Substitutions in a nanobody against a bacterial CopC domain-containing protein

The nanobody covers a patch of loops and neighboring strands on a bacterial CopC domain-containing protein. The surface is largely polar, with acidic and basic side chains close together. Every structure and effect on binding described here is a computed estimate, plausible but not measured.

Target sequence: MANSKCAIATCLLVLTAGGTTTAEAHVLLDHASPDVGSTVSASPDSVTLYFTDALDPKSSGAEVRNSSGEKVDGGSSASGNTLQASVKSLSPGSYIVKWHAVSTDTHKSQGSFSFRVGQ

Starting nanobody: QVQLVESGGGMVQPGGSLRLSCAASGFTFSDYWMSWVRRAPGKGPEWVSVIDDDEGFTSYADSVEGRFTISRDNAKNTLYLQMNSLKPEDTALYYCARIGDSPYDPGADYWGQGTQVTVSS

Predicted complex (target, then binder):
Amino acid sequence: MANSKCAIATCLLVLTAGGTTTAEAHVLLDHASPDVGSTVSASPDSVTLYFTDALDPKSSGAEVRNSSGEKVDGGSSASGNTLQASVKSLSPGSYIVKWHAVSTDTHKSQGSFSFRVGQ
Amino acid sequence: QVQLVESGGGMVQPGGSLRLSCAASGFTFSDYWMSWVRRAPGKGPEWVSVIDDDEGFTSYADSVEGRFTISRDNAKNTLYLQMNSLKPEDTALYYCARIGDSPYDPGADYWGQGTQVTVSS
């Protein structure tokens, strides 16, 4: 088993010999619309997350909340490699997207990011 | 049944500090975003701060940012607000609030009776 420290590009994978090396997080967020950390000029109709692997729709989801924690999404759905949350008429401000993804081969990951809506 | 009980309020001079606590019961505390809301005399409710379920995200009203710190201890089912550099305009009844998870009722769905903070020179 590879026993080197995963100190470098281990952002790619994890390893060990009596134990676990496998890629636990093969389902990774590739990009989103709105872009991670971006400012958009008007409210989007949806937040769409694109993953590196196909998603299990029953086990994958996302929510969108404003900066005071109020839920502003109408729910989410997954299809293929994408996860989409519906939003409507977002006021100017910051929004937090929290997501969890399970691939069809049962790898899991989760994360969060923000975007802003301008005036 | 959901209960939120605030404590730690009191009277302080400008520039002083207080730490508010909120004891939560009747629900799985670690599943919910939590918030502090205040109501000054003669005014409507004002959002102060929010924290997510695992302290990964916090946010503050502009009027308190840099002076107040929200935190939580999920093992003790307790929400906190550290208030530093207090000003007379911080005088209010402070409520602990649980944030709902429904877009049809997106605000706080439960809060306590509040704890009074009075800042006077």

Residues are numbered sequentially along each chain, not by an antibody scheme. Initially, Trp33 in CDR1 rests against target Arg65, Gly69 and Lys98, while framework Trp47 meets target Ser68. In CDR2, Val50 also meets Ser68, Asp52 and Asp53 form salt bridges with Lys98, Phe57 lies against target Ile96, and Ser59 hydrogen-bonds to the backbone of target Ser67. CDR3 contributes Gly100, Pro103 and Pro106. Each variant is made from, and compared with, the best design so far, called the reference.

P103D+D105G+P106G, all in CDR3, is predicted to strengthen binding greatly. Pro103 lies against target Lys71 and Asp73, whereas Asp103 forms a salt bridge with Lys71 and touches Gly74, despite the like charge of Asp73 nearby. Asp105 has no stable partner, but Gly105 makes a backbone hydrogen bond to Lys71. Gly106 gives up most of the proline's contact with target Glu70. The unchanged Tyr104 now settles against target Val72 and Asp73, pairing backbones with the latter. Added flexibility may let the loop fit more closely, though no single substitution can be credited. This variant becomes the reference.

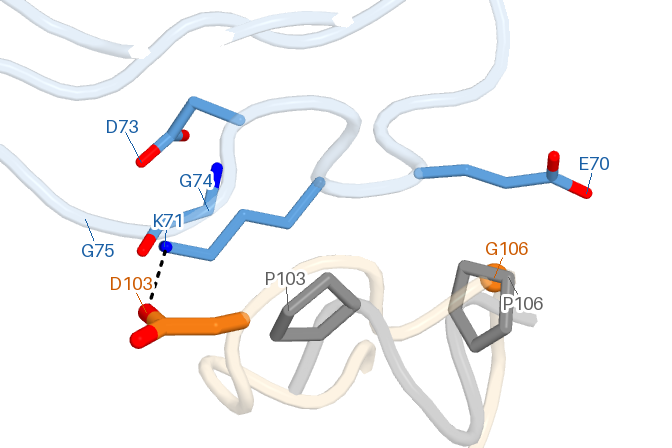
P103D and P106G near target Glu70, Lys71, Asp73 and Gly74, with old side chains gray, new ones orange and target residues blue. Each close-up shows one of several predicted models, with close polar atoms joined by dashes; the text counts only contacts that most of the models share.

V50T+D54E+Y104D scores far below the reference and yields no reliable pose. In the reference, Val50 touches target Ser68, and Asp54 in CDR2 forms a salt bridge with target Lys98. Tyr104 lies across target Val72, Asp73, Gly74 and Lys88 and hydrogen-bonds to Ser86. An aspartate would cover less of that surface and might repel Asp73, but the two CDR2 substitutions could also contribute.

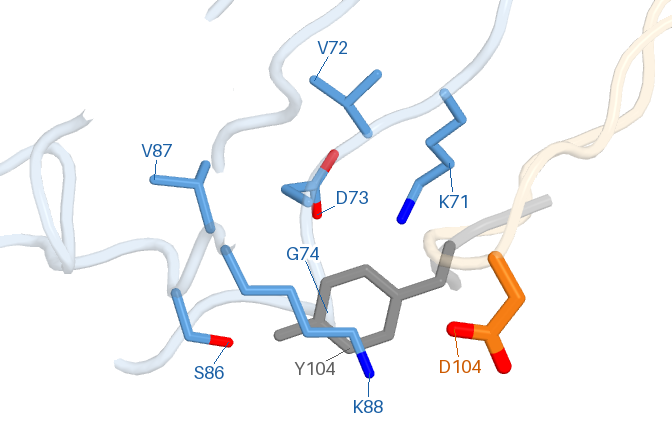
Y104D laid onto the reference pose, near target Val72, Asp73, Ser86 and Lys88.

With V50E+G100E+G107K, predicted affinity decreases sharply. Three charges replace the valine beside target Ser68 and two CDR3 glycines: Gly100, whose backbone bonds to target Arg65, and Gly107, which grazes target Glu70. Long, charged side chains may be hard to accommodate here, although the modelled complex is too uncertain to show which is responsible.

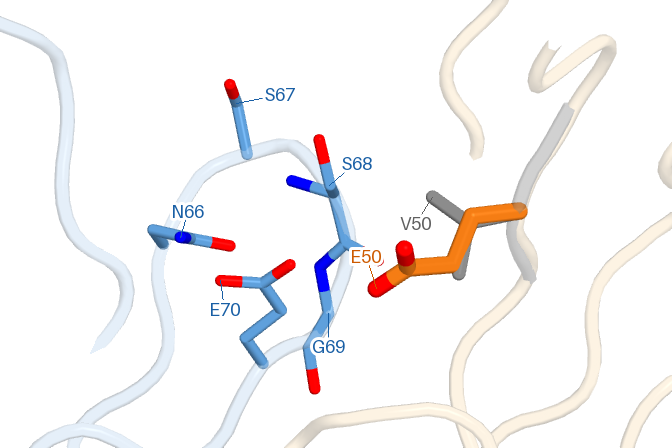
V50E overlaid on the reference pose, beside target Ser67, Ser68 and Gly69.

Y104R is computed to be strongly unfavorable, leaving no dependable placement for the nanobody. Arginine is large and can donate hydrogen bonds, but it lacks the aromatic ring and would bring a positive charge toward target Lys88. Any attraction to target Asp73 apparently fails to replace the tyrosine's fit.

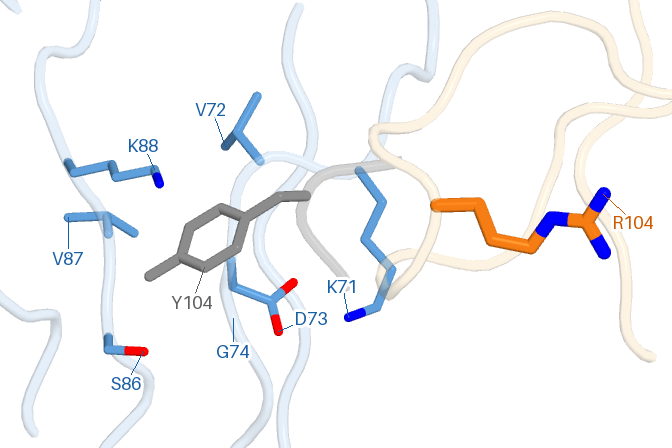
Y104R placed on the reference pose, among target Asp73, Ser86 and Lys88.

D31E+D103P+Y104G is predicted to weaken binding greatly, and its pose is unresolved. Asp31 in CDR1 has no lasting target contact, so the CDR3 substitutions are the likelier causes. Proline cannot keep the salt bridge to target Lys71, and glycine removes the entire side chain that reaches target Ser86 and Lys88.

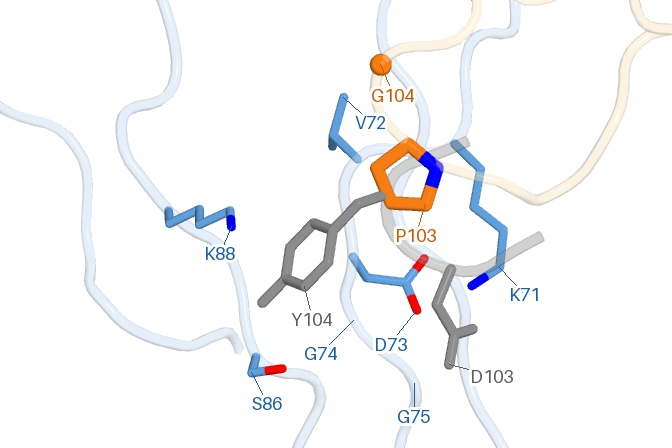
Y104G and D103P laid onto the reference pose, near target Lys71, Asp73 and Ser86.

I99L, in CDR3, leaves predicted affinity essentially unchanged. Ile99 only brushes target Arg65, Ser68, Gly69 and Glu70, while leucine rests more definitely against Gly69. Exchanging hydrophobic side chains of equal size seems to matter little at this lightly engaged position. The reference keeps Ile99.

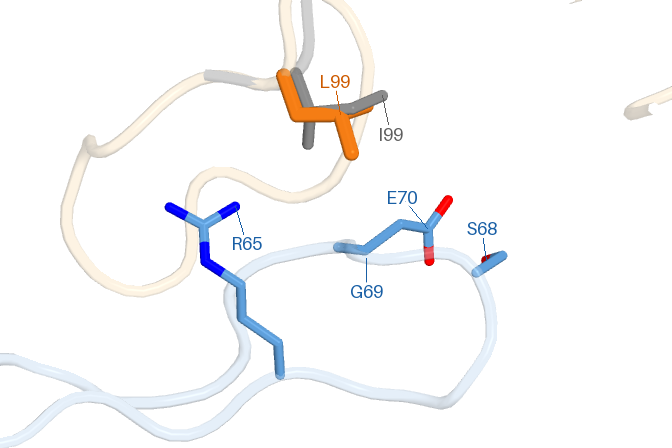
I99L beside target Arg65, Ser68, Gly69 and Glu70.

F57L+S102A+G106E scores far below the reference, with no trustworthy pose. Leucine removes the aromatic ring lying on target Ile96, and alanine removes the hydroxyl of a CDR3 serine that skims target Lys71. Glutamate at 106 restricts the backbone and adds an acid near target Glu70. Lost packing and repulsion are both plausible, and this variant cannot separate them.

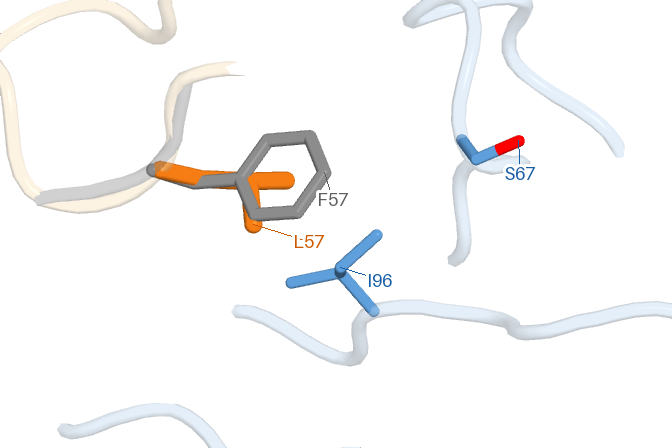
F57L overlaid on the reference pose, with target Ser67 and Ile96.

For W33S+F57K+Y104R, the computed effect is severely unfavorable. Three aromatic side chains disappear together, one from each CDR, and no clear binding arrangement remains. Serine is probably too small to span target Arg65, Gly69 and Lys98 as Trp33 does. However, Y104R is already very damaging alone, so the cost of the other two substitutions is unknown.

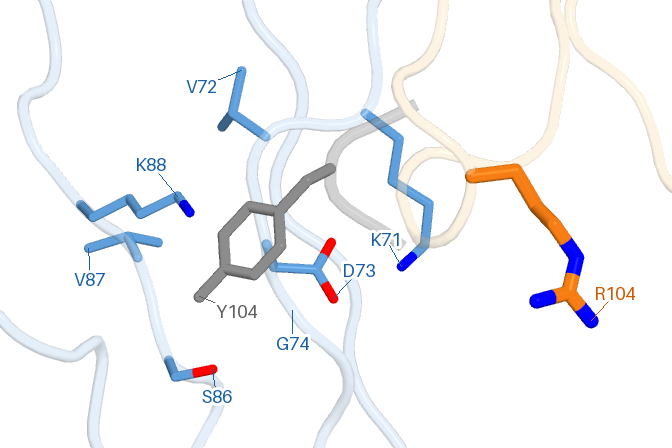
Y104R laid onto the reference pose, near target Val72, Asp73 and Lys88.

F57V sharply decreases predicted affinity and leaves the pose uncertain. Valine remains hydrophobic, but it is short and branches close to the backbone, so it probably cannot reach target Ile96 as the phenyl ring does. A residue with a single evident partner can still matter greatly.

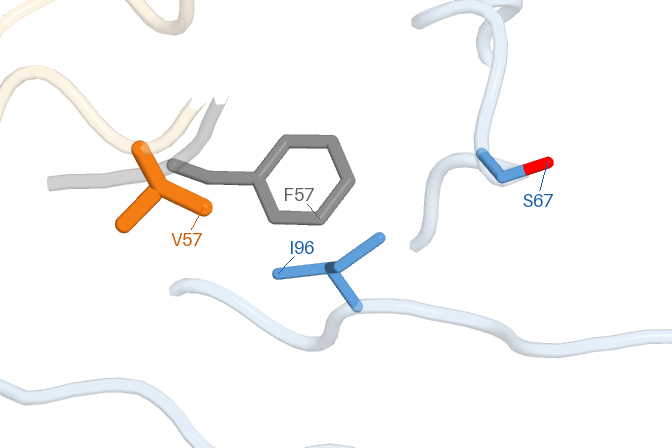
F57V placed on the reference pose, beside target Ser67 and Ile96.

G100S is predicted to strengthen binding. The backbone hydrogen bond from Gly100 to target Arg65 is lost, and Ser100 makes only glancing contact with Arg65 and Lys71, so the contacts do not explain the gain. Serine permits fewer backbone conformations than glycine and might steady CDR3, but that is conjecture. The substitution is carried forward into the new reference.

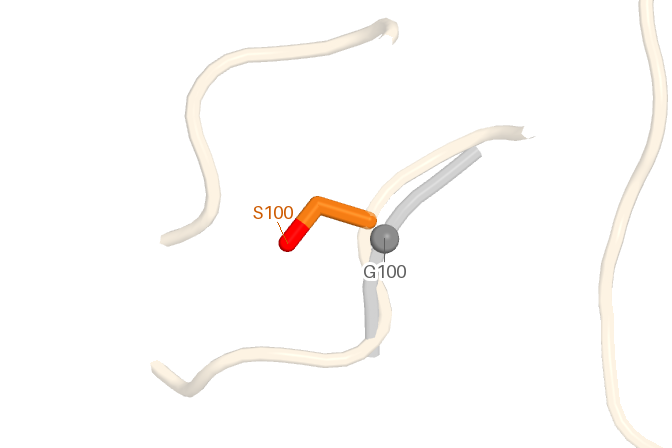
G100S, with no target residue close enough to be drawn.

I99K+D103P+Y104H scores below this reference, though it retains a defined pose. Lys99 reaches further than isoleucine, bonding to the backbone of target Ser68 and lying against Gly69 and Glu70, while the backbone of Ser100 gains a bond to target Arg65. Pro103 still touches target Gly74 but loses the Lys71 salt bridge. His104 keeps the backbone pairing with target Asp73 and bonds to the backbones of Val72 and Gly74, yet no longer contacts Ser86 or Lys88. The losses apparently outweigh the new hydrogen bonds.

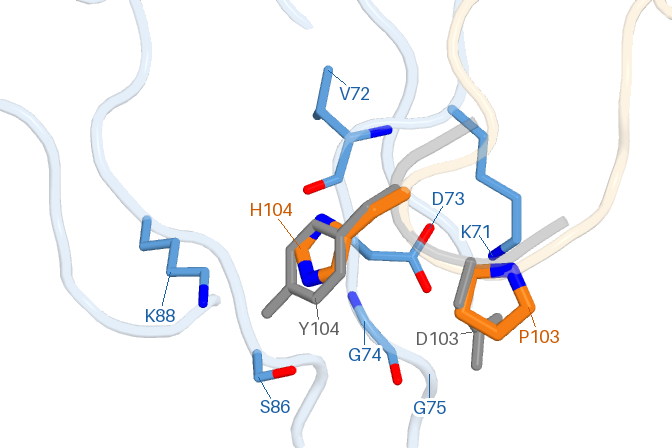
Y104H and D103P near target Lys71, Val72, Asp73 and Gly74.

Y104P is computed to be highly unfavorable, and no convincing pose emerges. Besides removing the aromatic ring, proline constrains the backbone and has no amide hydrogen to donate. It could therefore disturb both the packing and the backbone pairing with target Asp73.

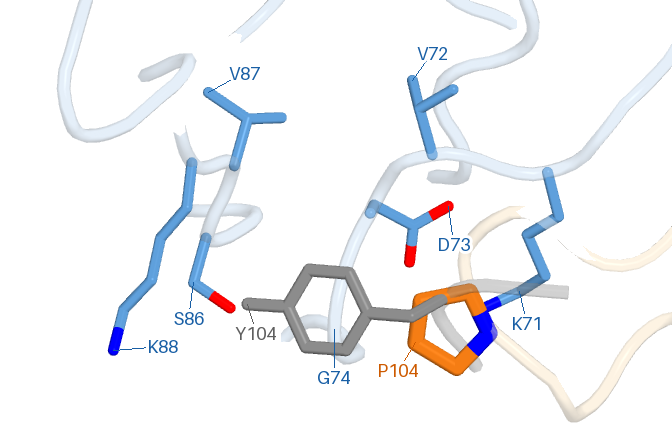
Y104P with target Val72, Asp73, Gly74, Ser86 and Lys88.

With Y104N, predicted affinity decreases steeply and the nanobody cannot be placed reliably. Asparagine offers hydrogen bonds without adding charge, but is probably too short to span the target from Val72 to Ser86 and Lys88. Polarity alone seems insufficient.

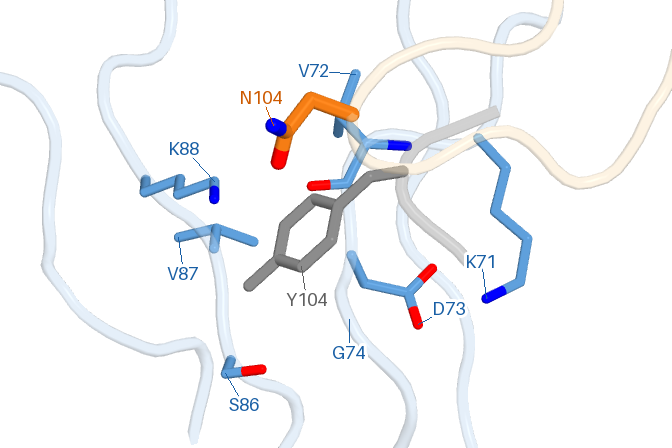
Y104N overlaid on the reference pose, near target Val72, Ser86 and Lys88.

D54S+S100N+S102G is expected to weaken binding substantially. Serine at 54 removes one of the acids around target Lys98. Ser100 and Ser102 hardly reach the target, so their replacements may act through the shape of CDR3. Without a reliable pose, neither explanation can be singled out.

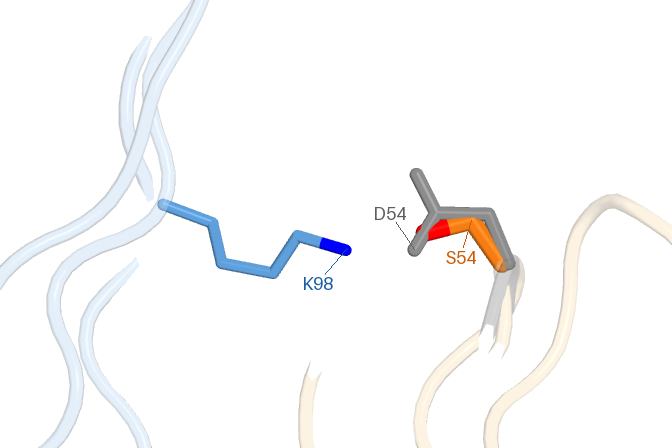
D54S laid onto the reference pose, beside target Lys98.

V50L+F57I+S100T scores far below the reference and gives no settled pose. Isoleucine, like valine, offers target Ile96 a branched aliphatic group in place of a ring, which may account for the decrease. The extra bulk of Leu50 beside target Ser68, or of Thr100 within CDR3, could add to it.

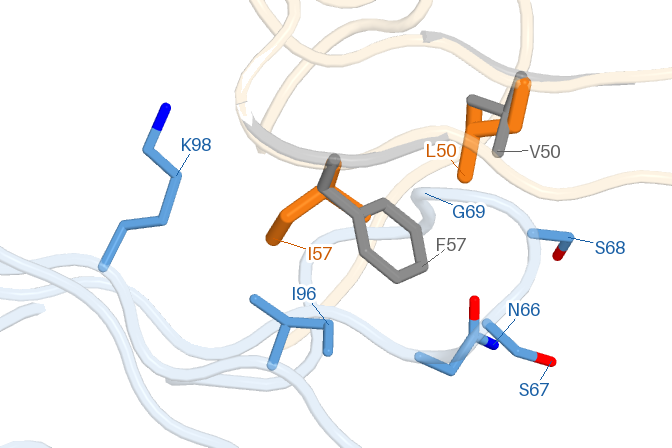
F57I and V50L placed on the reference pose, near target Ser68, Ile96 and Lys98.

Y104H alone is predicted to weaken binding greatly, leaving the pose in doubt. The smaller, more polar ring seems a poor replacement for tyrosine. The same substitution costs less alongside I99K+D103P, which suggests that one or both partly compensate, perhaps through the added contacts of Lys99. A substitution's effect can depend on its neighbors.

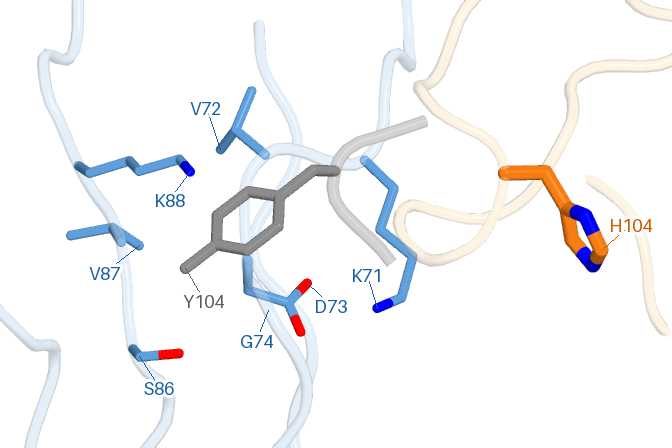
Y104H overlaid on the reference pose, among target Asp73, Gly74, Ser86 and Lys88.

Y104T brings a large decrease in predicted affinity, again without a credible pose. Threonine keeps a hydroxyl but holds it close to the backbone, presumably out of reach of target Ser86, and offers much less surface for packing.

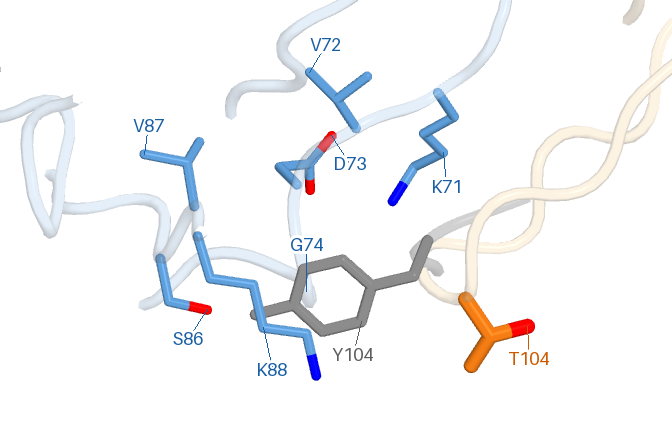
Y104T laid onto the reference pose, near target Val72, Ser86 and Lys88.

F57I+D103K+Y104E is computed to be very unfavorable. The aromatic rings at 57 and 104 are lost, lysine would face target Lys71, and glutamate would sit near target Asp73. Each change could be costly, but the complex is too poorly defined to tell their effects apart.

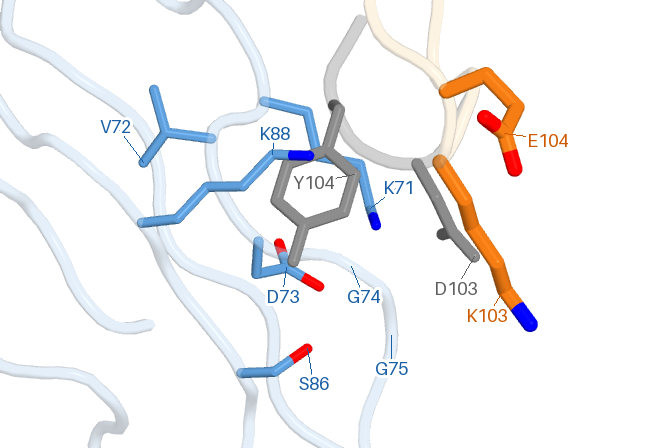
Y104E and D103K placed on the reference pose, with target Lys71, Asp73 and Lys88.

The best design overall carries G100S+P103D+D105G+P106G. It scores far above the starting nanobody, and its interface is predicted with moderate confidence.

Final nanobody: QVQLVESGGGMVQPGGSLRLSCAASGFTFSDYWMSWVRRAPGKGPEWVSVIDDDEGFTSYADSVEGRFTISRDNAKNTLYLQMNSLKPEDTALYYCARISDSDYGGGADYWGQGTQVTVSS

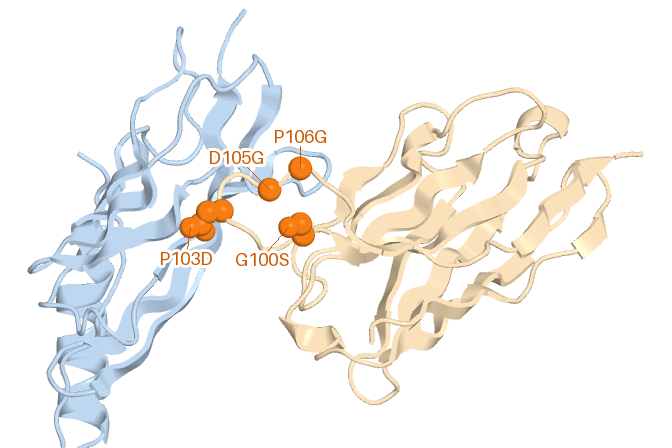
The whole final complex, with the target pale blue, the nanobody pale orange and side chains that differ from the start as orange spheres.

The predictions favor a binder with two aromatic anchors: Phe57 on target Ile96, and Tyr104 across target Val72, Asp73, Gly74 and Lys88, with a hydrogen bond to Ser86. Single substitutions support both. Around the tyrosine, they favor Asp103, Gly105 and Gly106 as a set, giving a salt bridge to target Lys71 and backbone pairing with Lys71 and Asp73. Serine is preferred to glycine at binder position 100, while isoleucine and leucine serve about equally at 99.

The rest of the modelled interface uses the acids Asp52, Asp53 and Asp54 around target Lys98, the broad ring of Trp33 over target Arg65, Gly69 and Lys98, hydrophobic Trp47 and Val50 against target Ser68, and Ser59 bonded to target Ser67, although none of these is tested alone. The predictions argue against replacing either anchor, even with a side chain that shares its hydrophobicity, hydroxyl or aromatic character. More tentatively, since the evidence comes from combined substitutions, they disfavor removing the acids that face the target's lysines or putting long, charged side chains at binder positions 50, 100, 106 and 107.